Student: Which surface does this minibinder cover on its target, the sodium ion specific ATP synthase epsilon chain?

The target sequence is MATFKLEVVTPLKKVLDRDAEMVIMRTIEGDMGVMADHAPFVAELAVGEMKIKSANGEEAYFVSGGFLEISKEKTMILADEAIDVKEIDVERAKREAEIAKETLVKLKEDKDIAVTQKSLQEALTKVRIAEQYMHHL

The starting binder is MKNISKEFIERLREILKGFDRVRFVILPTGKSYIVLIKDGEVLGHVRISEEDLKEIIEELGYDPNKTSDDPDAPYAKFYQEIDAEPLKEALE

This is the structural model for those sequences.
């Protein structure tokens, strides 16, 4: 199967470099799949799971924020956060979700509410994805 | 750069020391980034407000409402790669 260069970059480092057959991720417009020879494109990423299919198997990452950039030479995921699903600390994510829920009850400013709602969404998504992997096994 | 905090400018100056090119990206939603490039490799990025990035773009002599004419460039409100040195100088 045809492959393309896939790189995942967080603010301070490149965390992944693969020859991939397909990557599926969530954009703010919905789920999107990328294969070889995709036209140049940018899309804003939403909080969600990124799945990478390569000749050697599949891997999955929690991704939060950032954008996808497709060029002739490679596909770049410039993520605000990217964590291998196997490395998600589920208990910490559960605690973060509870703290965010408690914080939301107290907040009154729209900007503070939006930031905390995003943190809650991120934590709940980490829990959901990690638990799906645990139950699938 | 009157409207950008001094703390952010100092942090950006320090970050830029490791890089030789930058790419300014303003997504259709307004989310904005400075992509950090060294020797042809994208190695990081900095999140920035659309307003602050437009101020930087204007200070450098570009029109923030006029993206690249390159047919291979993706659709965005703004998408332009430049040498990092002019930006480093503007932040001094």
């Amino acid at each position: 199967m045809a492959t393309f260069k896939l790189e995942v970059v967080t603010p301070l480092k490149k965390v992944l470099d693969r020859d991939a057959e397909m990557v599926i991720m969530r954009t703010i417009e919905g789920d999107m799949g990328v294969m070889a020879d995709h036209a140049p494109f940018v899309a804003e990423l939403a909080v969600g799971e990124m799945k990478i299919k390569s000749a050697n198997g599949e891997e999955a990452y929690f991704v939060s924020g950032g954008f996808l950039e497709i060029s002739k030479e490679k596909t770049m995921i410039l993520a605000d956060e990217a964590i291998d699903v196997k490395e998600i600390d589920v208990e910490r994510a559960k605690r973060e979700a509870e703290i965010a829920k408690e914080t939301l009850v107290k907040l009154k400013e729209d900007k503070d509410i939006a930031v905390t709602q995003k943190s809650l969404q991120e934590a709940l998504t980490k829990v959901r994805i990690a638990e799906q992997y645990m139950h699938h096994l | 750069m009157k409207n950008i905090s001094k703390e952010f400018i100092e942090r950006l100056r320090e970050i830029l020391k490791g890089f030789d090119r930058v790419r300014f990206v303003i997504l259709p939603t307004g989310k904005s980034y400075i992509v950090l490039i060294k020797d042809g490799e994208v190695l990081g990025h900095v999140r920035i407000s659309e307003e602050d990035l437009k101020e930087i773009i204007e200070e450098l002599g570009y029109d923030p409402n006029k993206t690249s004419d390159d047919p291979d460039a993706p659709y965005a409100k703004f998408y332009q790669e430049i040498d990092a040195e002019p930006l480093k100088e503007a932040l001094e």

Tutor: It covers a face of beta strands and adjoining loops, where hydrophobic side chains lie among charged ones. Every structure and binding outcome here is predicted, and none is measured.

Student: The first step is R11E+H45F+I48T+D72N. Binder Arg11 and Ile48 make no steady contact, and Asp72 pairs with target Lys72. Binder His45, on strand 3, touches target Val9, Thr10, Pro11, Leu78 and Ala79. Does the variant retain less predicted affinity than the start?

Tutor: No, it is predicted to hold more, and all four changes carry forward. Phe45 trades histidine's hydrogen bonds for packing against target Ala79, while binder Asn72 touches target Lys72 without a salt bridge. No single change can be credited.

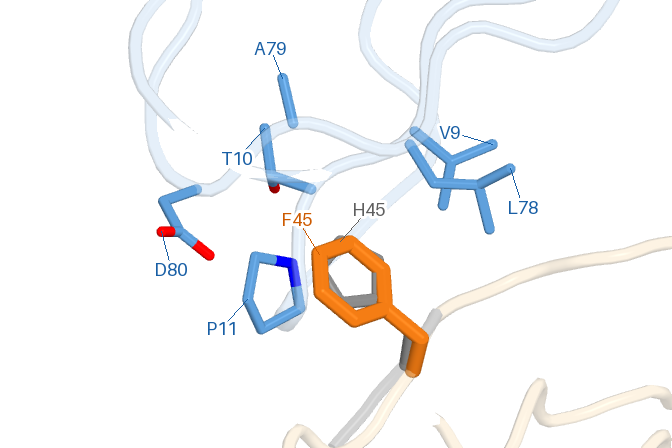
H45F near target Val9, Pro11, Leu78 and Ala79, with the old side chain gray, the new orange and target residues blue. These views use one predicted model apiece and draw its polar contacts as dashes; some don't hold up in repeat predictions, and the text doesn't count them.

Student: Binder Phe45 covers that patch, Arg47 pairs with target Asp80, and the binder's Asn72 and Ala73 lie by target Lys72 and Pro40. Is predicted binding worse after F45I+R47A+N72E+A73E?

Tutor: Yes, it is modelled as worse than the best design so far. Ile45 misses target Val9 and Ala79, Ala47 loses the salt bridge, and both new glutamates only graze the target. Any of these could contribute.

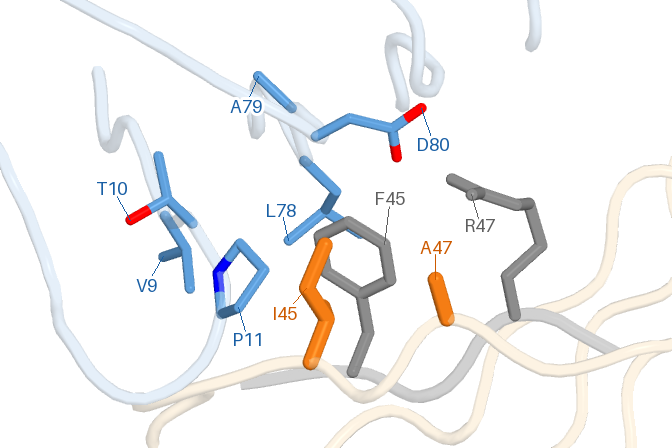
F45I and R47A near target Pro11, Leu78 and Asp80.

Student: Binder Tyr33 rests on target Gly66 and Phe67, binder Val42 on target Val9 and Met76, and binder Leu43 skims the surface. Is Y33V+V42G+L43Y+F45Y, which also replaces Phe45, a predicted improvement?

Tutor: No, it's a large step backward, with no reliable binding arrangement predicted. Shrinking two packing residues may remove too much contact, though neither change is isolated.

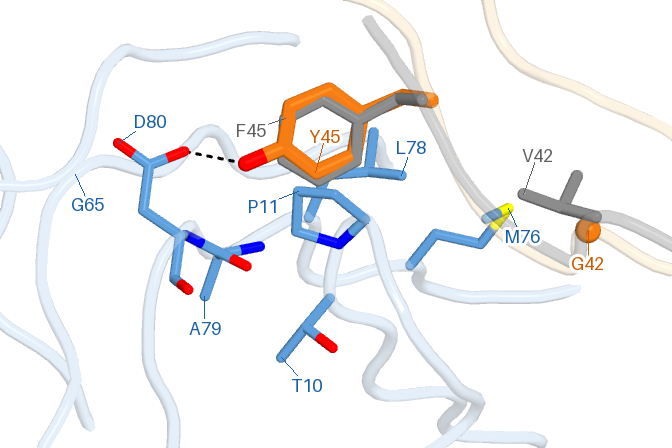
F45Y and V42G near target Pro11, Met76 and Leu78.

Student: Binder Leu27, on strand 1, lies against target Val42, Glu44 and Phe67. Is predicted binding gained or reduced with L27E?

Tutor: Greatly reduced, and the binder can't be placed with confidence. A carboxylate probably fits poorly between hydrophobic side chains and another acid.

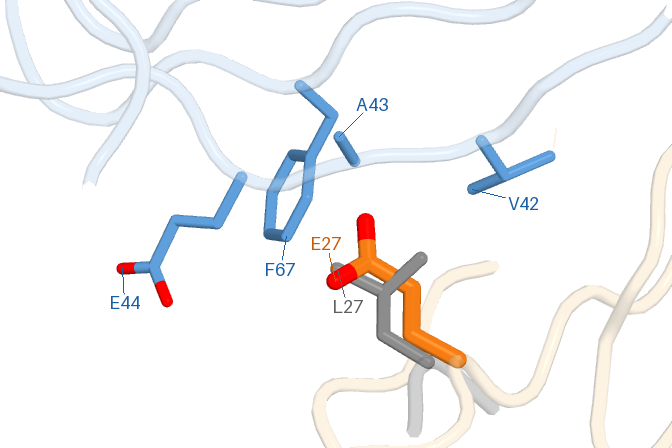
L27E near target Val42, Glu44 and Phe67.

Student: Would F45A, removing the ring from the patch around target Pro11 and Leu78, strengthen the modelled grip?

Tutor: No, the modelled grip weakens sharply. Ala45 only brushes Leu78, so it is probably too small to cover the patch.

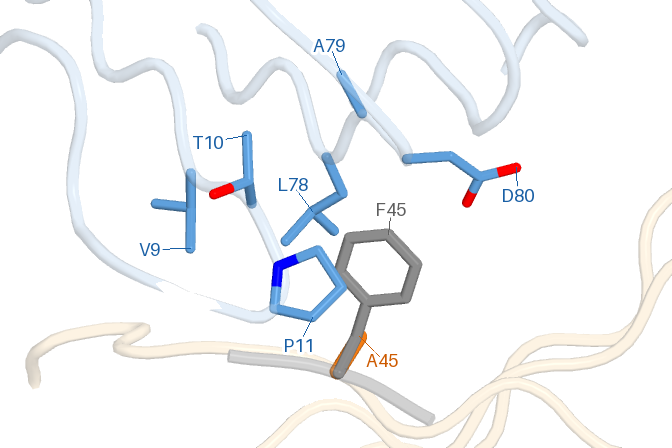
F45A near target Val9, Pro11 and Leu78.

Student: Binder Arg23, on strand 1, forms a salt bridge with target Glu69. Is R23D expected to gain or lose affinity?

Tutor: It is expected to lose a great deal. Asp23 puts a negative charge beside Glu69, likely turning attraction into repulsion.

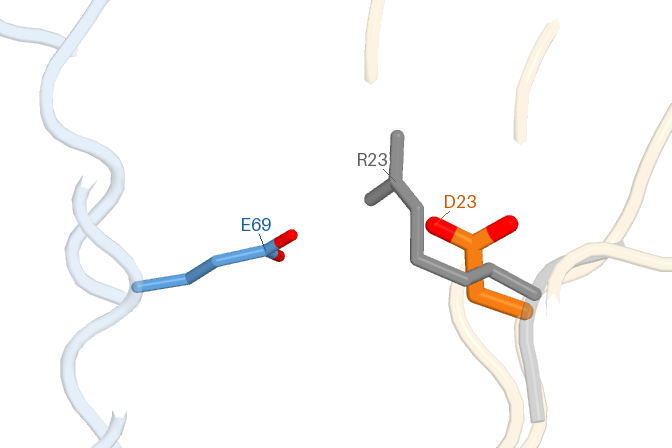
R23D near target Glu69.

Student: L27I alters the leucine touching target Val42, Glu44 and Phe67. Does it retain less predicted affinity than the best design so far?

Tutor: No, it is predicted to retain about the same, so leucine stays. Ile27 keeps those partners, presumably because it is similarly sized and hydrophobic.

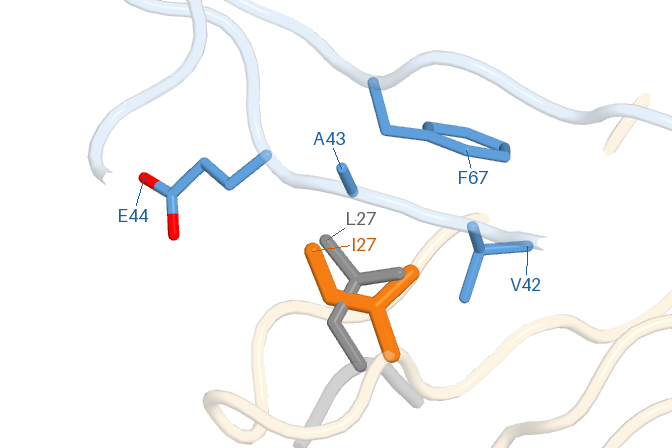
L27I near target Val42, Glu44 and Phe67.

Student: Binder Val25 and Tyr33 touch target Phe67, binder Thr29 hydrogen-bonds to target Glu44, and binder Ala76 grazes target Val42. Is predicted binding worse after V25E+T29I+Y33R+A76R?

Tutor: Yes, it is modelled as far worse, and the binder shifts. Both new arginines pair with target Glu69, which loses binder Arg23 and has Glu25's like charge nearby. Ile29 makes no steady contact. Adding charges around Phe67 may be the trouble, but the changes can't be separated.

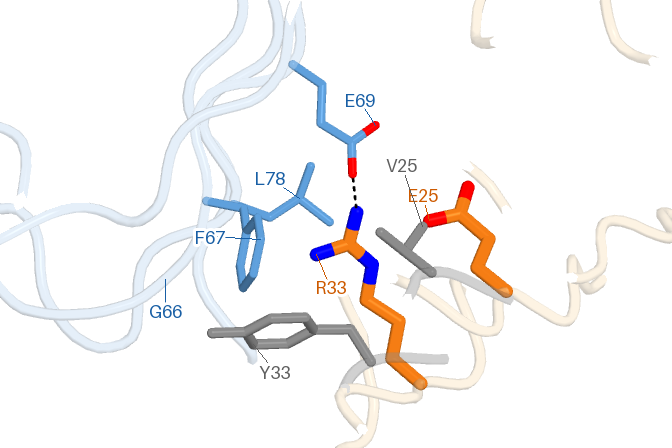
Y33R and V25E near target Phe67, Glu69 and Leu78.

Student: F45H restores histidine where phenylalanine covers the target's Pro11 patch. Is that a predicted improvement?

Tutor: No, it's predicted to be on par, and phenylalanine stays. His45 covers most of the patch and hydrogen-bonds to the backbone of target Ala79. Either ring seems to serve, so the first step's gain can't be pinned on Phe45.

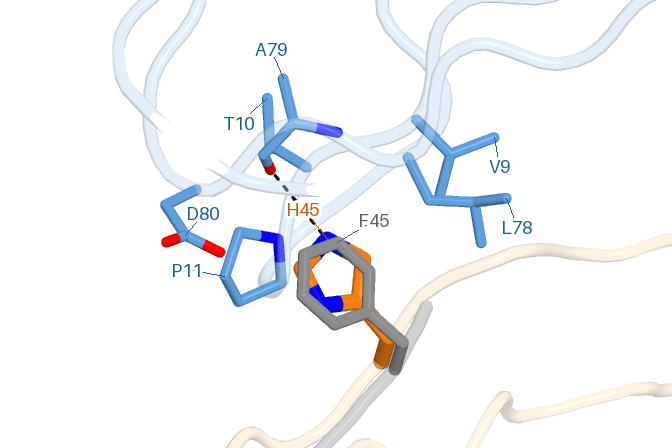
F45H near target Pro11, Leu78 and Ala79.

Student: Binder Glu58, on helix 2, has no steady target contact. Is computed binding gained or reduced with E58R?

Tutor: Gained, in the prediction, making this the best design so far. Arg58 has no steady contact either. Elsewhere, binder Pro71 meets target Pro40 and binder Asn72 hydrogen-bonds to the backbone of target Phe41, while some other contacts lapse. The contacts don't clearly explain the gain.

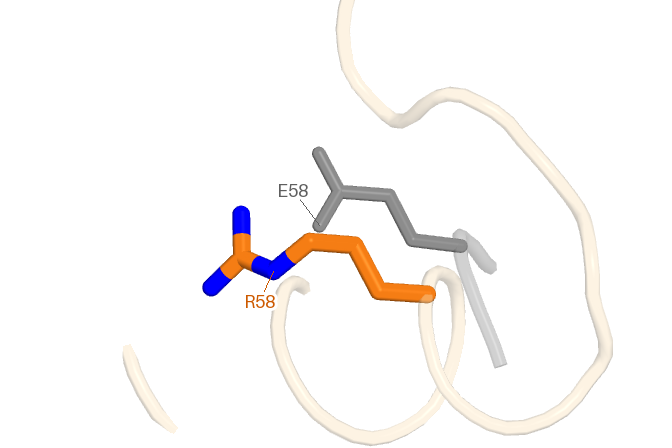
E58R, with no target residue close enough to draw.

Student: Binder Tyr79, on strand 4, hydrogen-bonds to target Glu69. Would Y79R strengthen the predicted grip?

Tutor: No, the predicted grip weakens. Arg79 forms a salt bridge with Glu69, but binder Asn72 loses target Phe41 and Val42. Perhaps a second arginine adds little where binder Arg23 already pairs.

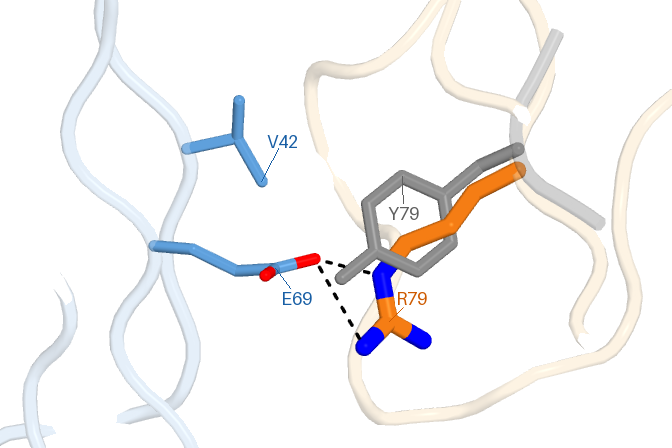
Y79R near target Val42 and Glu69.

Student: R23Y replaces that salt-bridge partner of target Glu69. Should we expect affinity to be gained or lost?

Tutor: Expect a large loss. Tyr23 still touches and hydrogen-bonds to Glu69. Taken with R23D, this suggests that the positive charge matters.

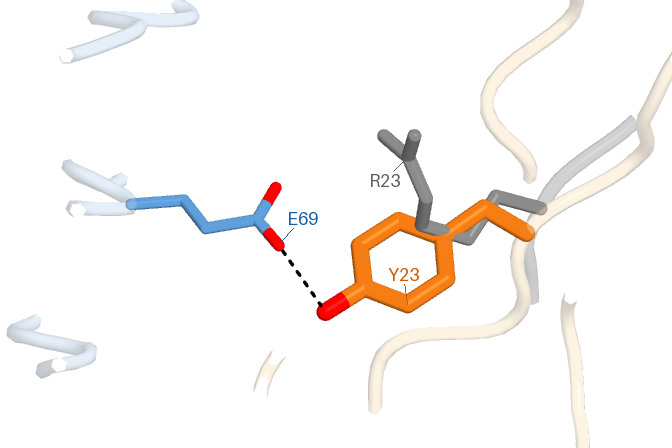
R23Y near target Glu69.

Student: Binder Phe45 and Arg47 meet the target's Pro11 patch and Asp80. Binder Asn72 bonds to target backbone, and binder Tyr79 to target Glu69. Does F45L+R47M+N72D+Y79F retain less predicted affinity?

Tutor: Yes, far less is predicted, and the binder moves. Leu45 covers less, Met47 touches Asp80 without a salt bridge, Asp72 only grazes target Pro40, and Phe79 settles on target Val42 and Phe67. Lost polar bonds may share the blame with poorer packing.

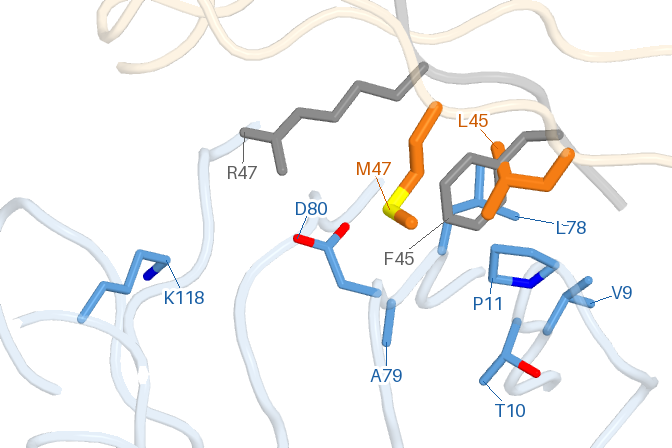
F45L and R47M near target Pro11, Leu78 and Asp80.

Student: Binder Leu27 now touches target Glu44 and Phe67. Is the modelled binder worse after L27Y?

Tutor: Yes, it is predicted to bind far worse. Tyr27 reaches target Leu78 and Glu69, but binder Arg23, Val25 and Thr29 each lose an interaction. The larger ring probably disturbs its neighbours.

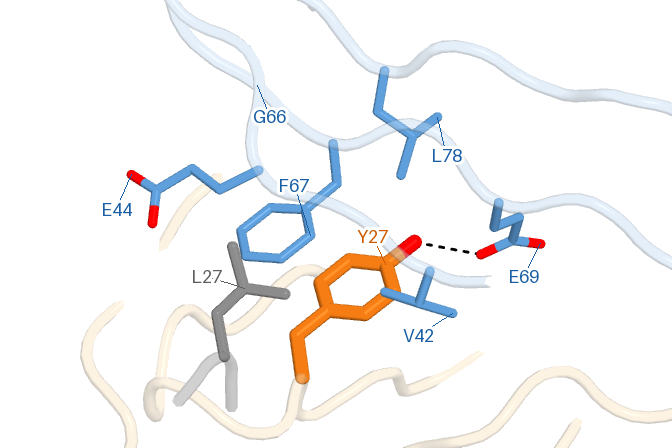
L27Y near target Phe67, Glu69 and Leu78.

Student: Binder Val35, on strand 2, sits against target Leu78. Is V35Y an improvement in predicted binding?

Tutor: No, it's a large predicted setback. Tyr35 adds target Phe67, Glu69 and Met76, while binder Leu27 and Thr29 stop packing against target Glu44. Its bulk may keep the surfaces from settling together.

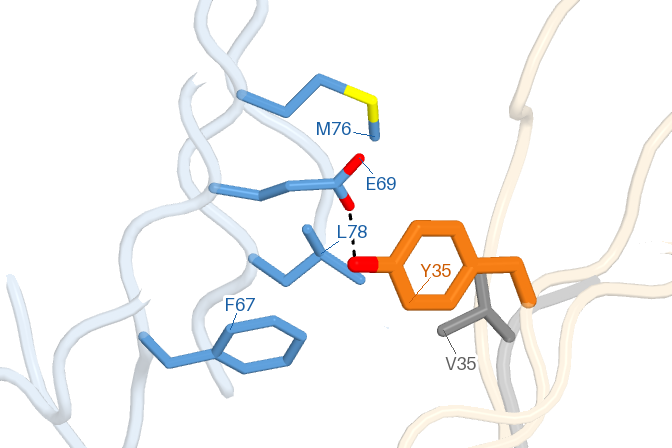
V35Y near target Phe67, Glu69, Met76 and Leu78.

Student: Binder Tyr33, Phe45 and Tyr79 meet the target at Phe67, the Pro11 patch and Glu69 respectively, while binder Leu36 has no steady contact. Is predicted binding gained or reduced with Y33P+L36F+F45V+Y79L?

Tutor: Sharply reduced, with no dependable complex predicted. Proline may distort strand 2, and three rings leave the interface at once, so the cause is uncertain.

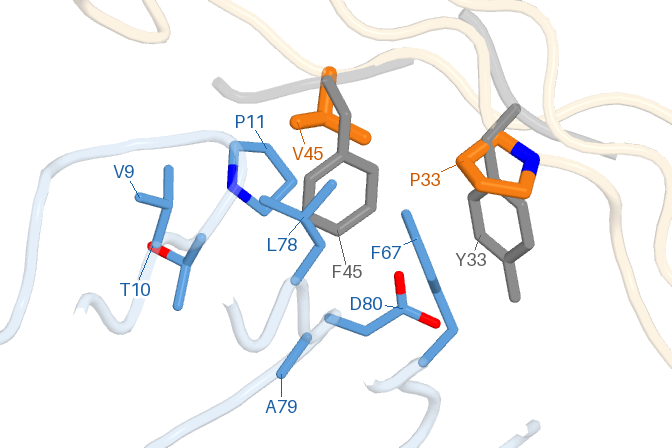
F45V and Y33P near target Pro11, Phe67 and Leu78.

Student: Would F45M, replacing the ring that spans target Val9, Pro11 and Leu78, strengthen the computed grip?

Tutor: No, computed binding stays roughly where it was, and phenylalanine remains. Met45 touches target Pro11, Leu78 and Ala79, so a long, flexible side chain can apparently substitute for a ring.

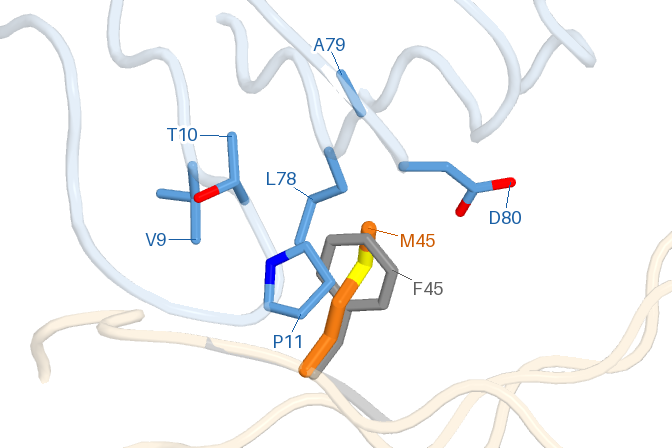
F45M near target Pro11, Leu78 and Ala79.

Student: Binder Gly44, on strand 3, lightly contacts target Val9, Thr10 and Pro11. Is G44F expected to gain or lose affinity?

Tutor: It is expected to lose heavily. Phe44 rests on Pro11, but binder Val42 loses target Val9. There may be little room for a ring here.

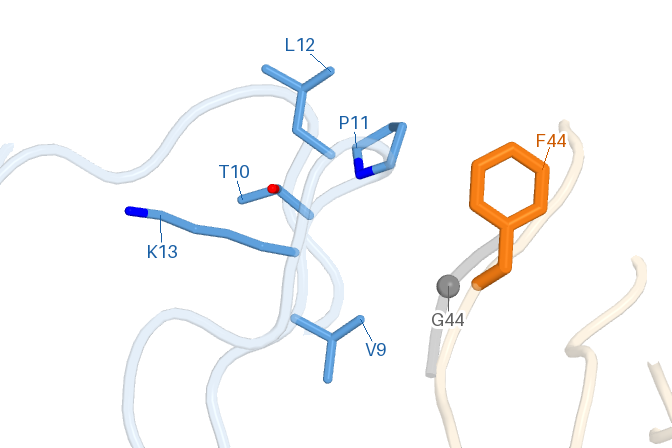
G44F near target Val9, Thr10 and Pro11.

Student: Which design is best overall?

Tutor: The one carrying R11E+H45F+I48T+E58R+D72N, which has a confidently modelled interface and is predicted to bind far better than the start.

Its sequence is MKNISKEFIEELREILKGFDRVRFVILPTGKSYIVLIKDGEVLGFVRTSEEDLKEIIRELGYDPNKTSDDPNAPYAKFYQEIDAEPLKEALE

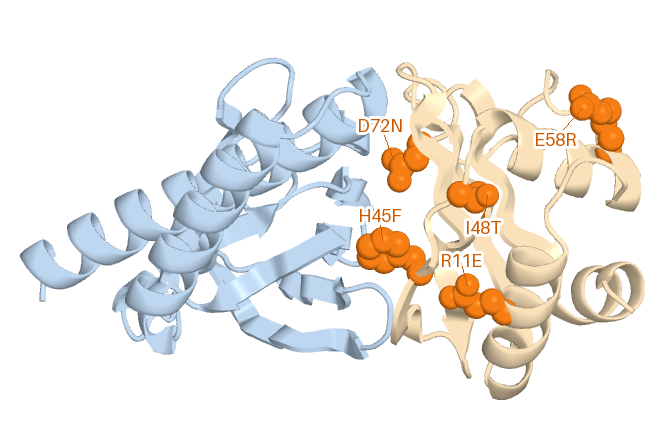
The final complex, with the target pale blue, the binder pale orange and side chains that differ from the start as orange spheres.

Student: So what does this target want from a binder?

Tutor: The predictions favor closely fitted hydrophobic packing flanked by polar partners. On the binder, that means leucine or isoleucine at 27 against target Phe67, and phenylalanine, histidine or methionine at 45 over target Pro11 and Leu78. They favor Arg23 and Tyr79 facing target Glu69, and keeping the binder's Val35 and Gly44 small.

Binder Val25, Tyr33, Val42 and Arg47 also line the interface, though they are only changed in groups, so their separate worth is uncertain. Arg58 is favored without an evident contact to explain it.

The predictions argue against acids or tyrosine at binder positions 23 and 27, alanine at 45, and large rings at 35 and 44. A bigger side chain can touch more of the target and still give weaker predicted binding, as its neighbours lose their contacts.